The target is the ABD domain of the human phosphatidylinositol 4,5-bisphosphate 3-kinase catalytic subunit alpha isoform.

Target sequence: MPPRILVECLLPNGMIVTLECLREATLITIKHELFKEARKYPLHQLLQDESSYIFVSVTQEAEREEFFDETRRLCDLRLFQPFLKVIEPV

Starting minibinder sequence: SLQRIKRFLKKLLRVLRRYLRQYDQSSGRRQERAFRKASRTLEAIFDLLSGDAQLANKFAGILANADKYFTIGGIKQMAQVFHNFLNQ

All structures and binding effects described here are model predictions, and experiments could show otherwise.

## Mutant 1

Glu43→Gly + Ser50→Ala is predicted to boost binding slightly over the starting design. In binder helix 2, Gly43 gives up a salt bridge to target Arg64, whose backbone gains a hydrogen bond from binder Arg40. Ala50, less polar than serine, still rests against target Phe83. Neither mutation can be credited alone, and both are carried forward.

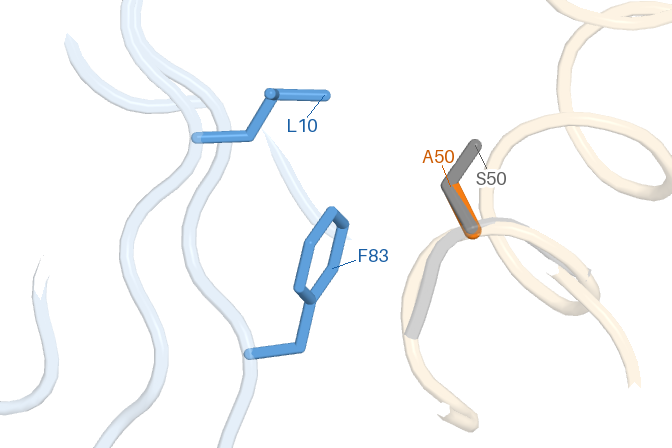
Ser50→Ala near target Leu10 and Phe83, with the old side chain gray, the new one orange and target residues blue. Only one of the repeated predictions is pictured each time, with dashes for its possible hydrogen bonds; the text goes by what most predictions agree on, which may be fewer bonds.

## Mutant 2

Ile5→Val scores about level with the best design so far and is not kept. Either side chain reaches target Phe80 from helix 1, suggesting that isoleucine's extra carbon adds little.

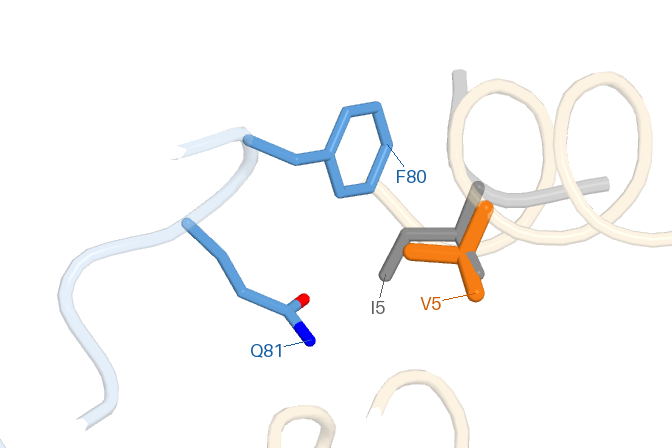
Ile5→Val beside target Phe80 and Gln81.

## Mutant 3

Asp47→Ile leaves predicted affinity essentially unchanged. This helix 2 position trades salt bridges with target Arg64 and Lys85 for packing against Val56, Ser57, Val58, Arg64 and Phe83, while binder Phe8 loses target Val58. The new nonpolar contact may offset the lost charge pairing. Asp47 stays.

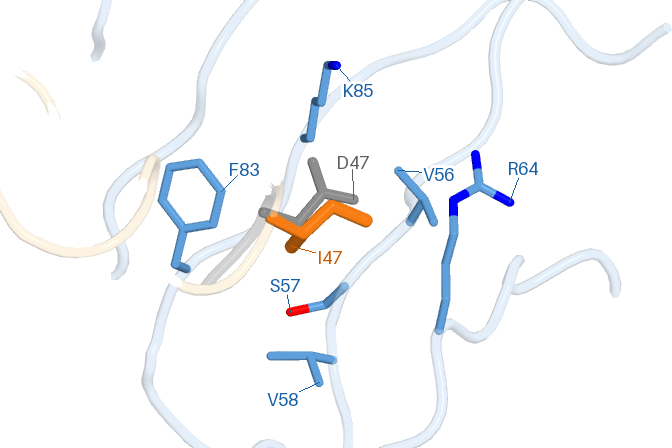
Asp47→Ile among target Val56, Val58, Arg64, Phe83 and Lys85.

## Mutant 4

Gly43→Glu + Gln80→Glu is expected to bind about as well as the best design so far and is set aside. Glu43 restores the salt bridge to target Arg64, but binder Arg40 loses its hydrogen bond and binder Lys11 leaves target Ala62, so the effects may cancel. Glu80, in helix 4, makes no lasting target contact.

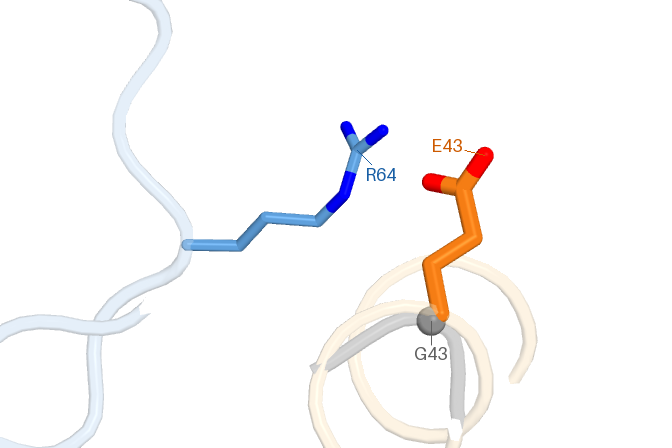
Gly43→Glu next to target Arg64.

## Mutant 5

Leu12→Tyr is predicted to diminish binding sharply and is dropped. Leu12, in helix 1, sits against target Ala62, and a bulky phenol ring may not fit there. The mutant cannot be placed reliably on the target, so this remains an inference.

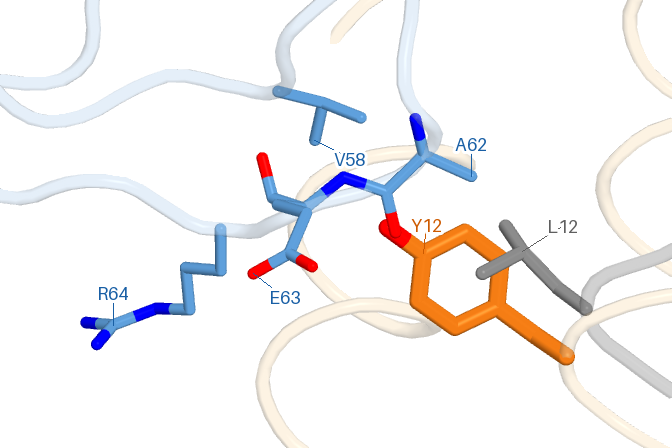
Leu12→Tyr with target Val58, Ala62, Glu63 and Arg64.

## Mutant 6

Ala44→Phe + Asp47→Phe scores far below the best design so far and is discarded. Beforehand, Ala44 grazes target Val58 and Arg64, and Asp47 pairs with Arg64 and Lys85. Afterward, the binding mode is uncertain. Two rings on one face of helix 2 may crowd the interface, though either could be responsible.

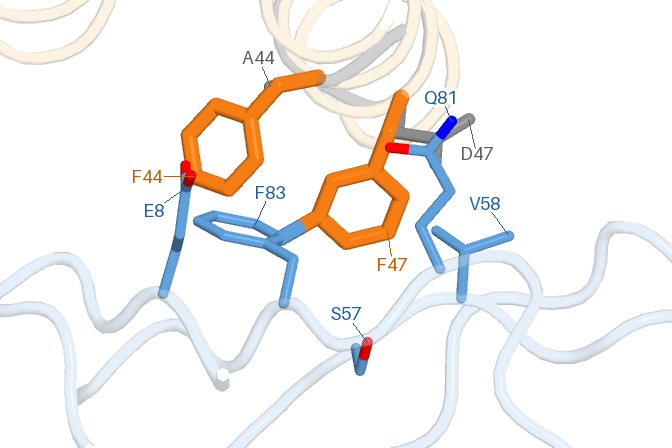
Ala44→Phe + Asp47→Phe near target Glu8, Val58, Gln81 and Phe83, with the old binder overlaid on the new pose.

## Mutant 7

The Glu32→Arg + Met78→Leu mutant is expected to be a weaker binder and is not retained. These positions, in helices 2 and 4, have no persistent target contact before or after. Binder Arg40 loses its hydrogen bond to target Arg64, but the contacts offer no clear explanation.

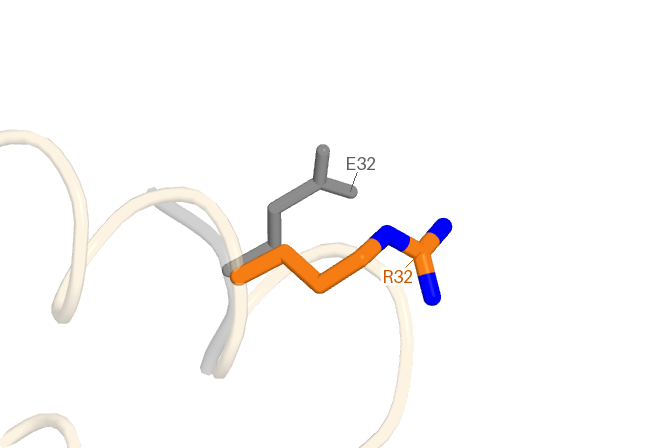
Glu32→Arg, with no target residue near enough to show.

## Mutant 8

Leu48→Tyr is expected to reduce affinity greatly and is rejected. From helix 2, Leu48 lies against target Phe80 and hydrogen-bonds through its backbone to target Gln81. Tyrosine yields no dependable arrangement of the complex, perhaps because its ring prevents that close approach.

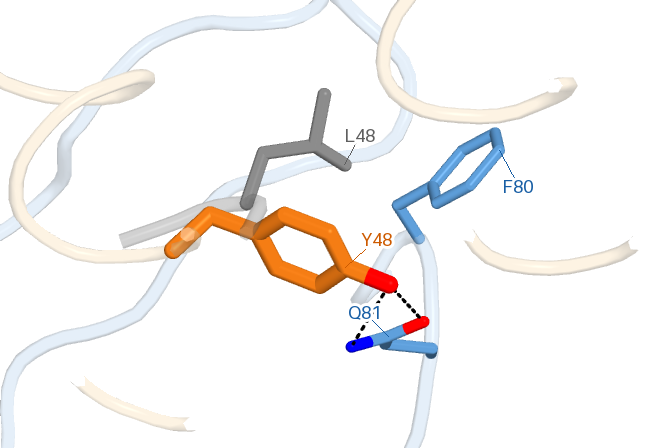
Leu48→Tyr beside target Phe80 and Gln81.

## Mutant 9

Asp52→Tyr scores below the best design so far, so Asp52 remains. Either loop residue only brushes target Gln81, but binder Arg4 loses its packing and hydrogen bond with target Phe80, and binder Arg40 its bond to target Arg64. The effect may therefore be indirect.

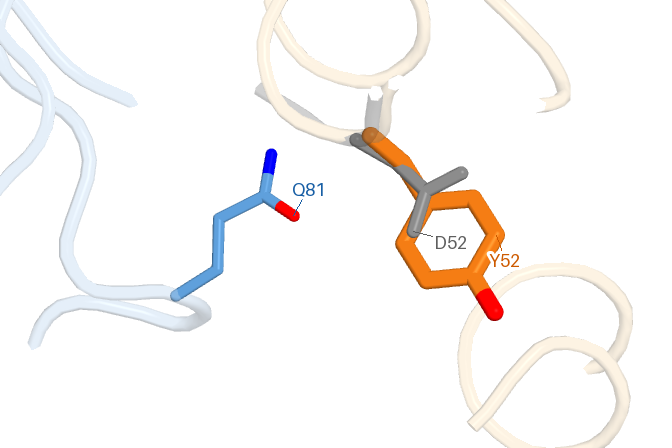
Asp52→Tyr near target Gln81.

## Mutant 10

Leu48→Val is predicted to boost binding substantially and is carried forward. Val48 keeps the contacts with target Phe80 and Gln81 and adds Val58, while the backbone of binder Gly51 gains a hydrogen bond to Gln81. A compact side chain may let helix 2 settle closer, consistent with the poor result for tyrosine.

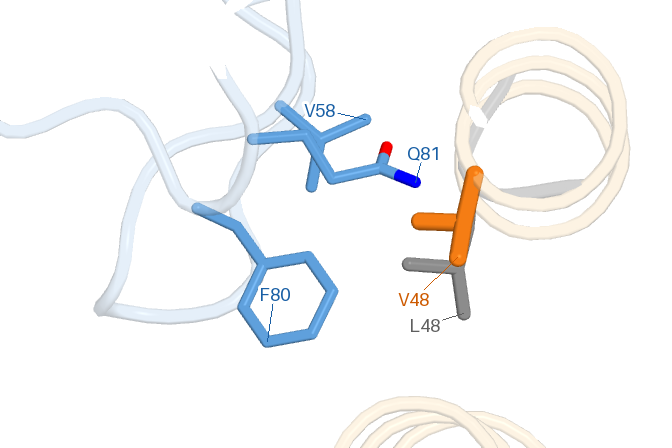
Leu48→Val with target Val58, Phe80 and Gln81.

## Mutant 11

Alone, Met78→Leu is expected to reduce affinity and is not adopted. Neither side chain steadily engages the target, and a new contact between binder Ala44 and target Arg64 does not explain the decline. Methionine may support the binder's own fold, which could also bear on mutant 7.

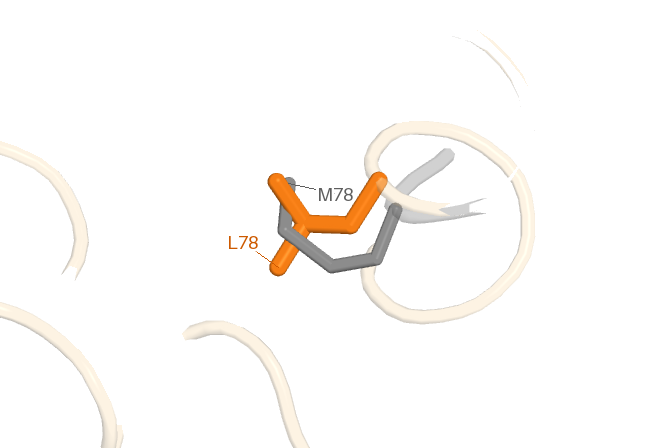
Met78→Leu, with no target residue within drawing range.

## Mutant 12

With Asp47→Asn, the design is expected to be a much weaker binder, and Asp47 stays. A neutral amide cannot form aspartate's salt bridges to target Arg64 and Lys85, and the mutant's placement is unreliable. Since isoleucine is tolerated in an earlier background, asparagine may suffer from offering neither charge nor compensating nonpolar surface.

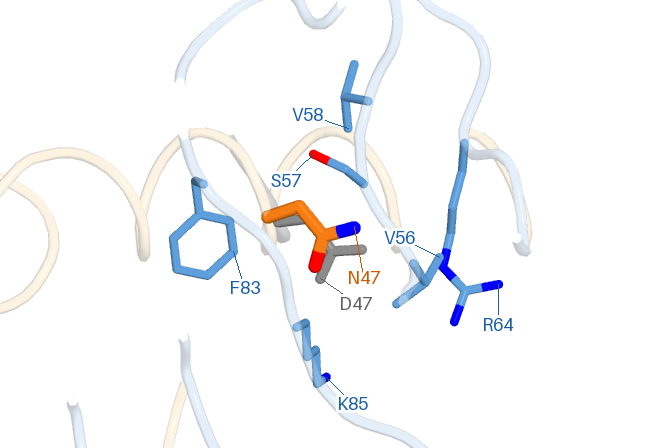
Asp47→Asn among target Val56, Val58, Arg64, Phe83 and Lys85.

## Mutant 13

Ala50→Leu scores slightly above the best design so far and is kept. The longer side chain holds onto target Phe83 and also reaches Leu10, plausibly covering more of this hydrophobic patch on the target's strands.

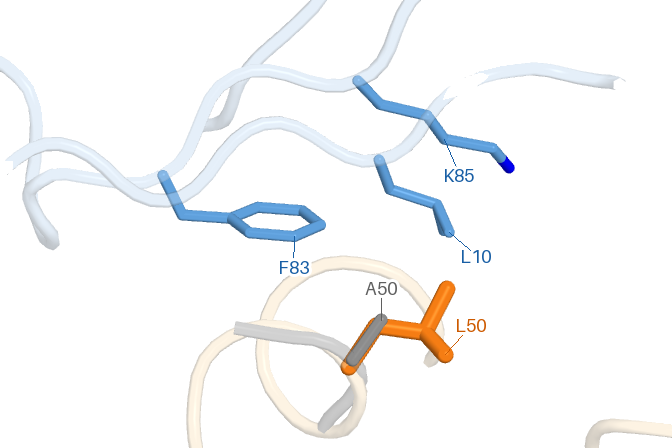
Ala50→Leu near target Leu10, Phe83 and Lys85.

## Mutant 14

Ala44→Ile is predicted to diminish binding and is dropped. Ile44 touches target Arg64 as well as Val58, and binder Arg40 swaps its bond to Arg64 for a salt bridge with target Glu63. However, binder Phe8 and Leu12 lose target Gln60 and Ala62, respectively, suggesting that the added bulk displaces helix 1.

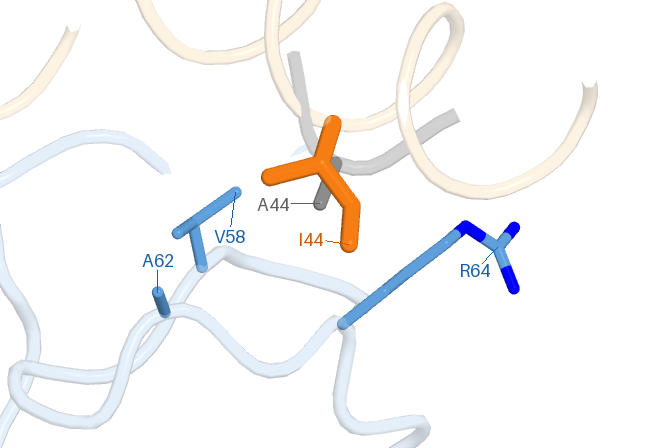
Ala44→Ile with target Val58, Ala62 and Arg64.

## Mutant 15

Phe8→Leu makes little difference to predicted binding, and Phe8 remains. In helix 1, leucine retains target Ala62 and Phe80 but loses Val58 and Gln60, while binder Val48 parts from Phe80. The ring's wider reach appears dispensable.

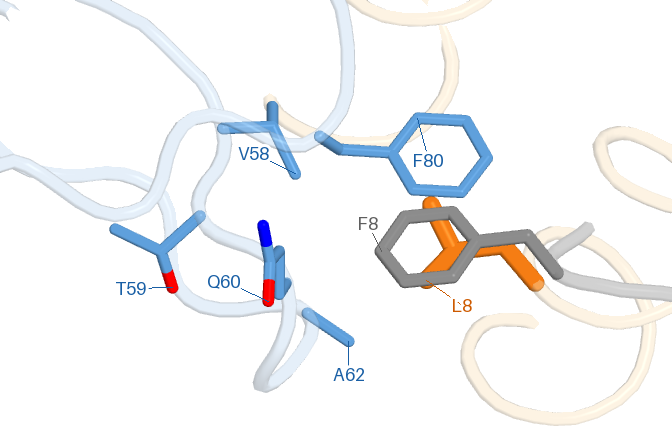
Phe8→Leu among target Val58, Gln60, Ala62 and Phe80.

## Mutant 16

Ile5→Val + Leu50→Ala roughly matches the best design so far in predicted affinity and is not kept. Val5 still meets target Phe80, and Ala50 keeps target Phe83 but loses Leu10. Target Arg64 gains contact with binder Ala44 and loses its bond to binder Arg40. The tie suggests that any advantage of Leu50 is small.

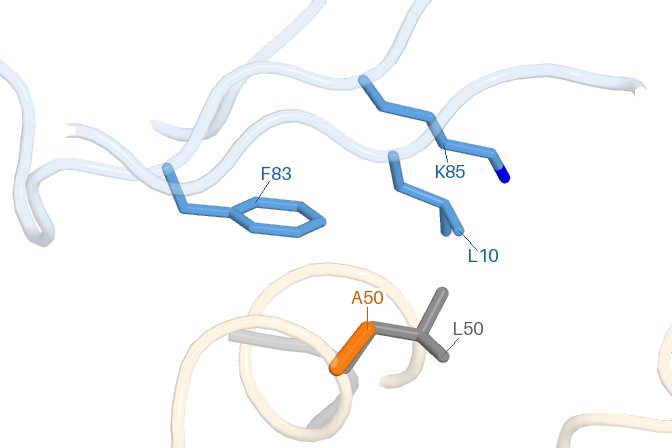
Leu50→Ala near target Leu10, Phe83 and Lys85.

## Mutant 17

Val15→Lys + Ala56→Arg is expected to enhance affinity, and both mutations are kept. Neither original residue has a stable target contact. Lys15, in helix 1, forms a salt bridge with target Glu63 and a hydrogen bond to the Ala62 backbone. Arg56, in helix 3, pairs with target Glu8 and lies against Ile16. Complementary charge probably helps, though the two contributions cannot be separated.

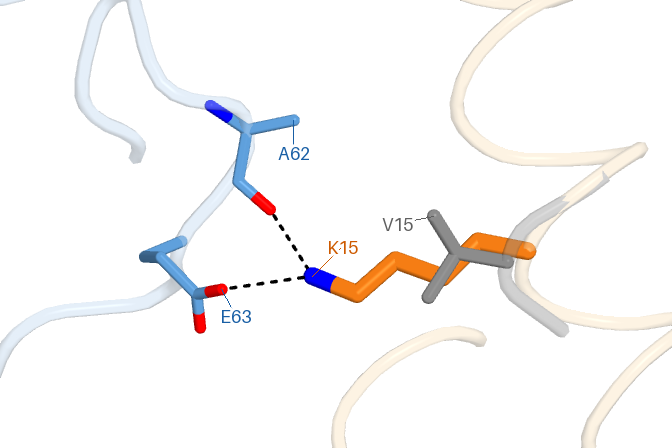
Val15→Lys beside target Ala62 and Glu63.

## Overall result

Mutant 17 is the best design overall, scoring far above the start with a confidently predicted interface. It carries Val15→Lys + Glu43→Gly + Leu48→Val + Ser50→Leu + Ala56→Arg.

Final sequence: SLQRIKRFLKKLLRKLRRYLRQYDQSSGRRQERAFRKASRTLGAIFDVLLGDAQLRNKFAGILANADKYFTIGGIKQMAQVFHNFLNQ

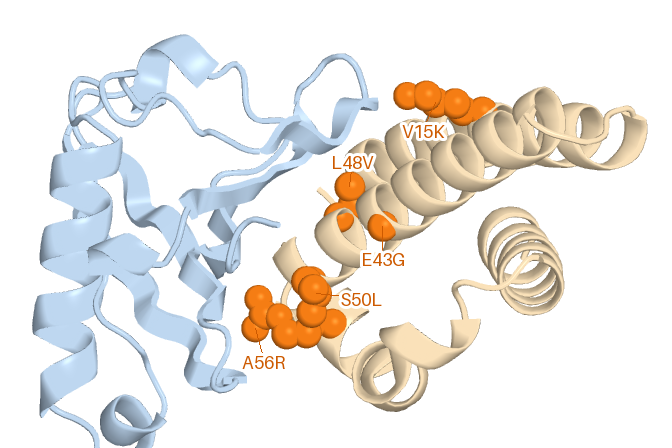
The final complex, with the target pale blue, the binder pale orange and side chains that differ from the start as orange spheres.

The predictions favor a closely fitted nonpolar center, in which binder positions 5, 8, 12, 44 and 48 cover target Val58, Ala62 and Phe80. Valine at 48, with its backbone bonded to target Gln81, gives the clearest gain. Alanine suits 44 and leucine suits 12, while 5 and 8 tolerate somewhat smaller hydrophobic residues. Leucine at 50 offers at most a slight benefit against target Leu10 and Phe83.

Around this center, the favored design matches the target's charges: binder Asp47 faces Arg64 and Lys85, and binder Lys15 and Arg56, tested only together, face Glu63 and Glu8. It also preserves the hold of binder Arg4 on target Phe80. The predictions disfavor tyrosine at 12, 48 or 52, added bulk at 44, asparagine at 47, and leucine in place of Met78, even though that residue lies outside the interface.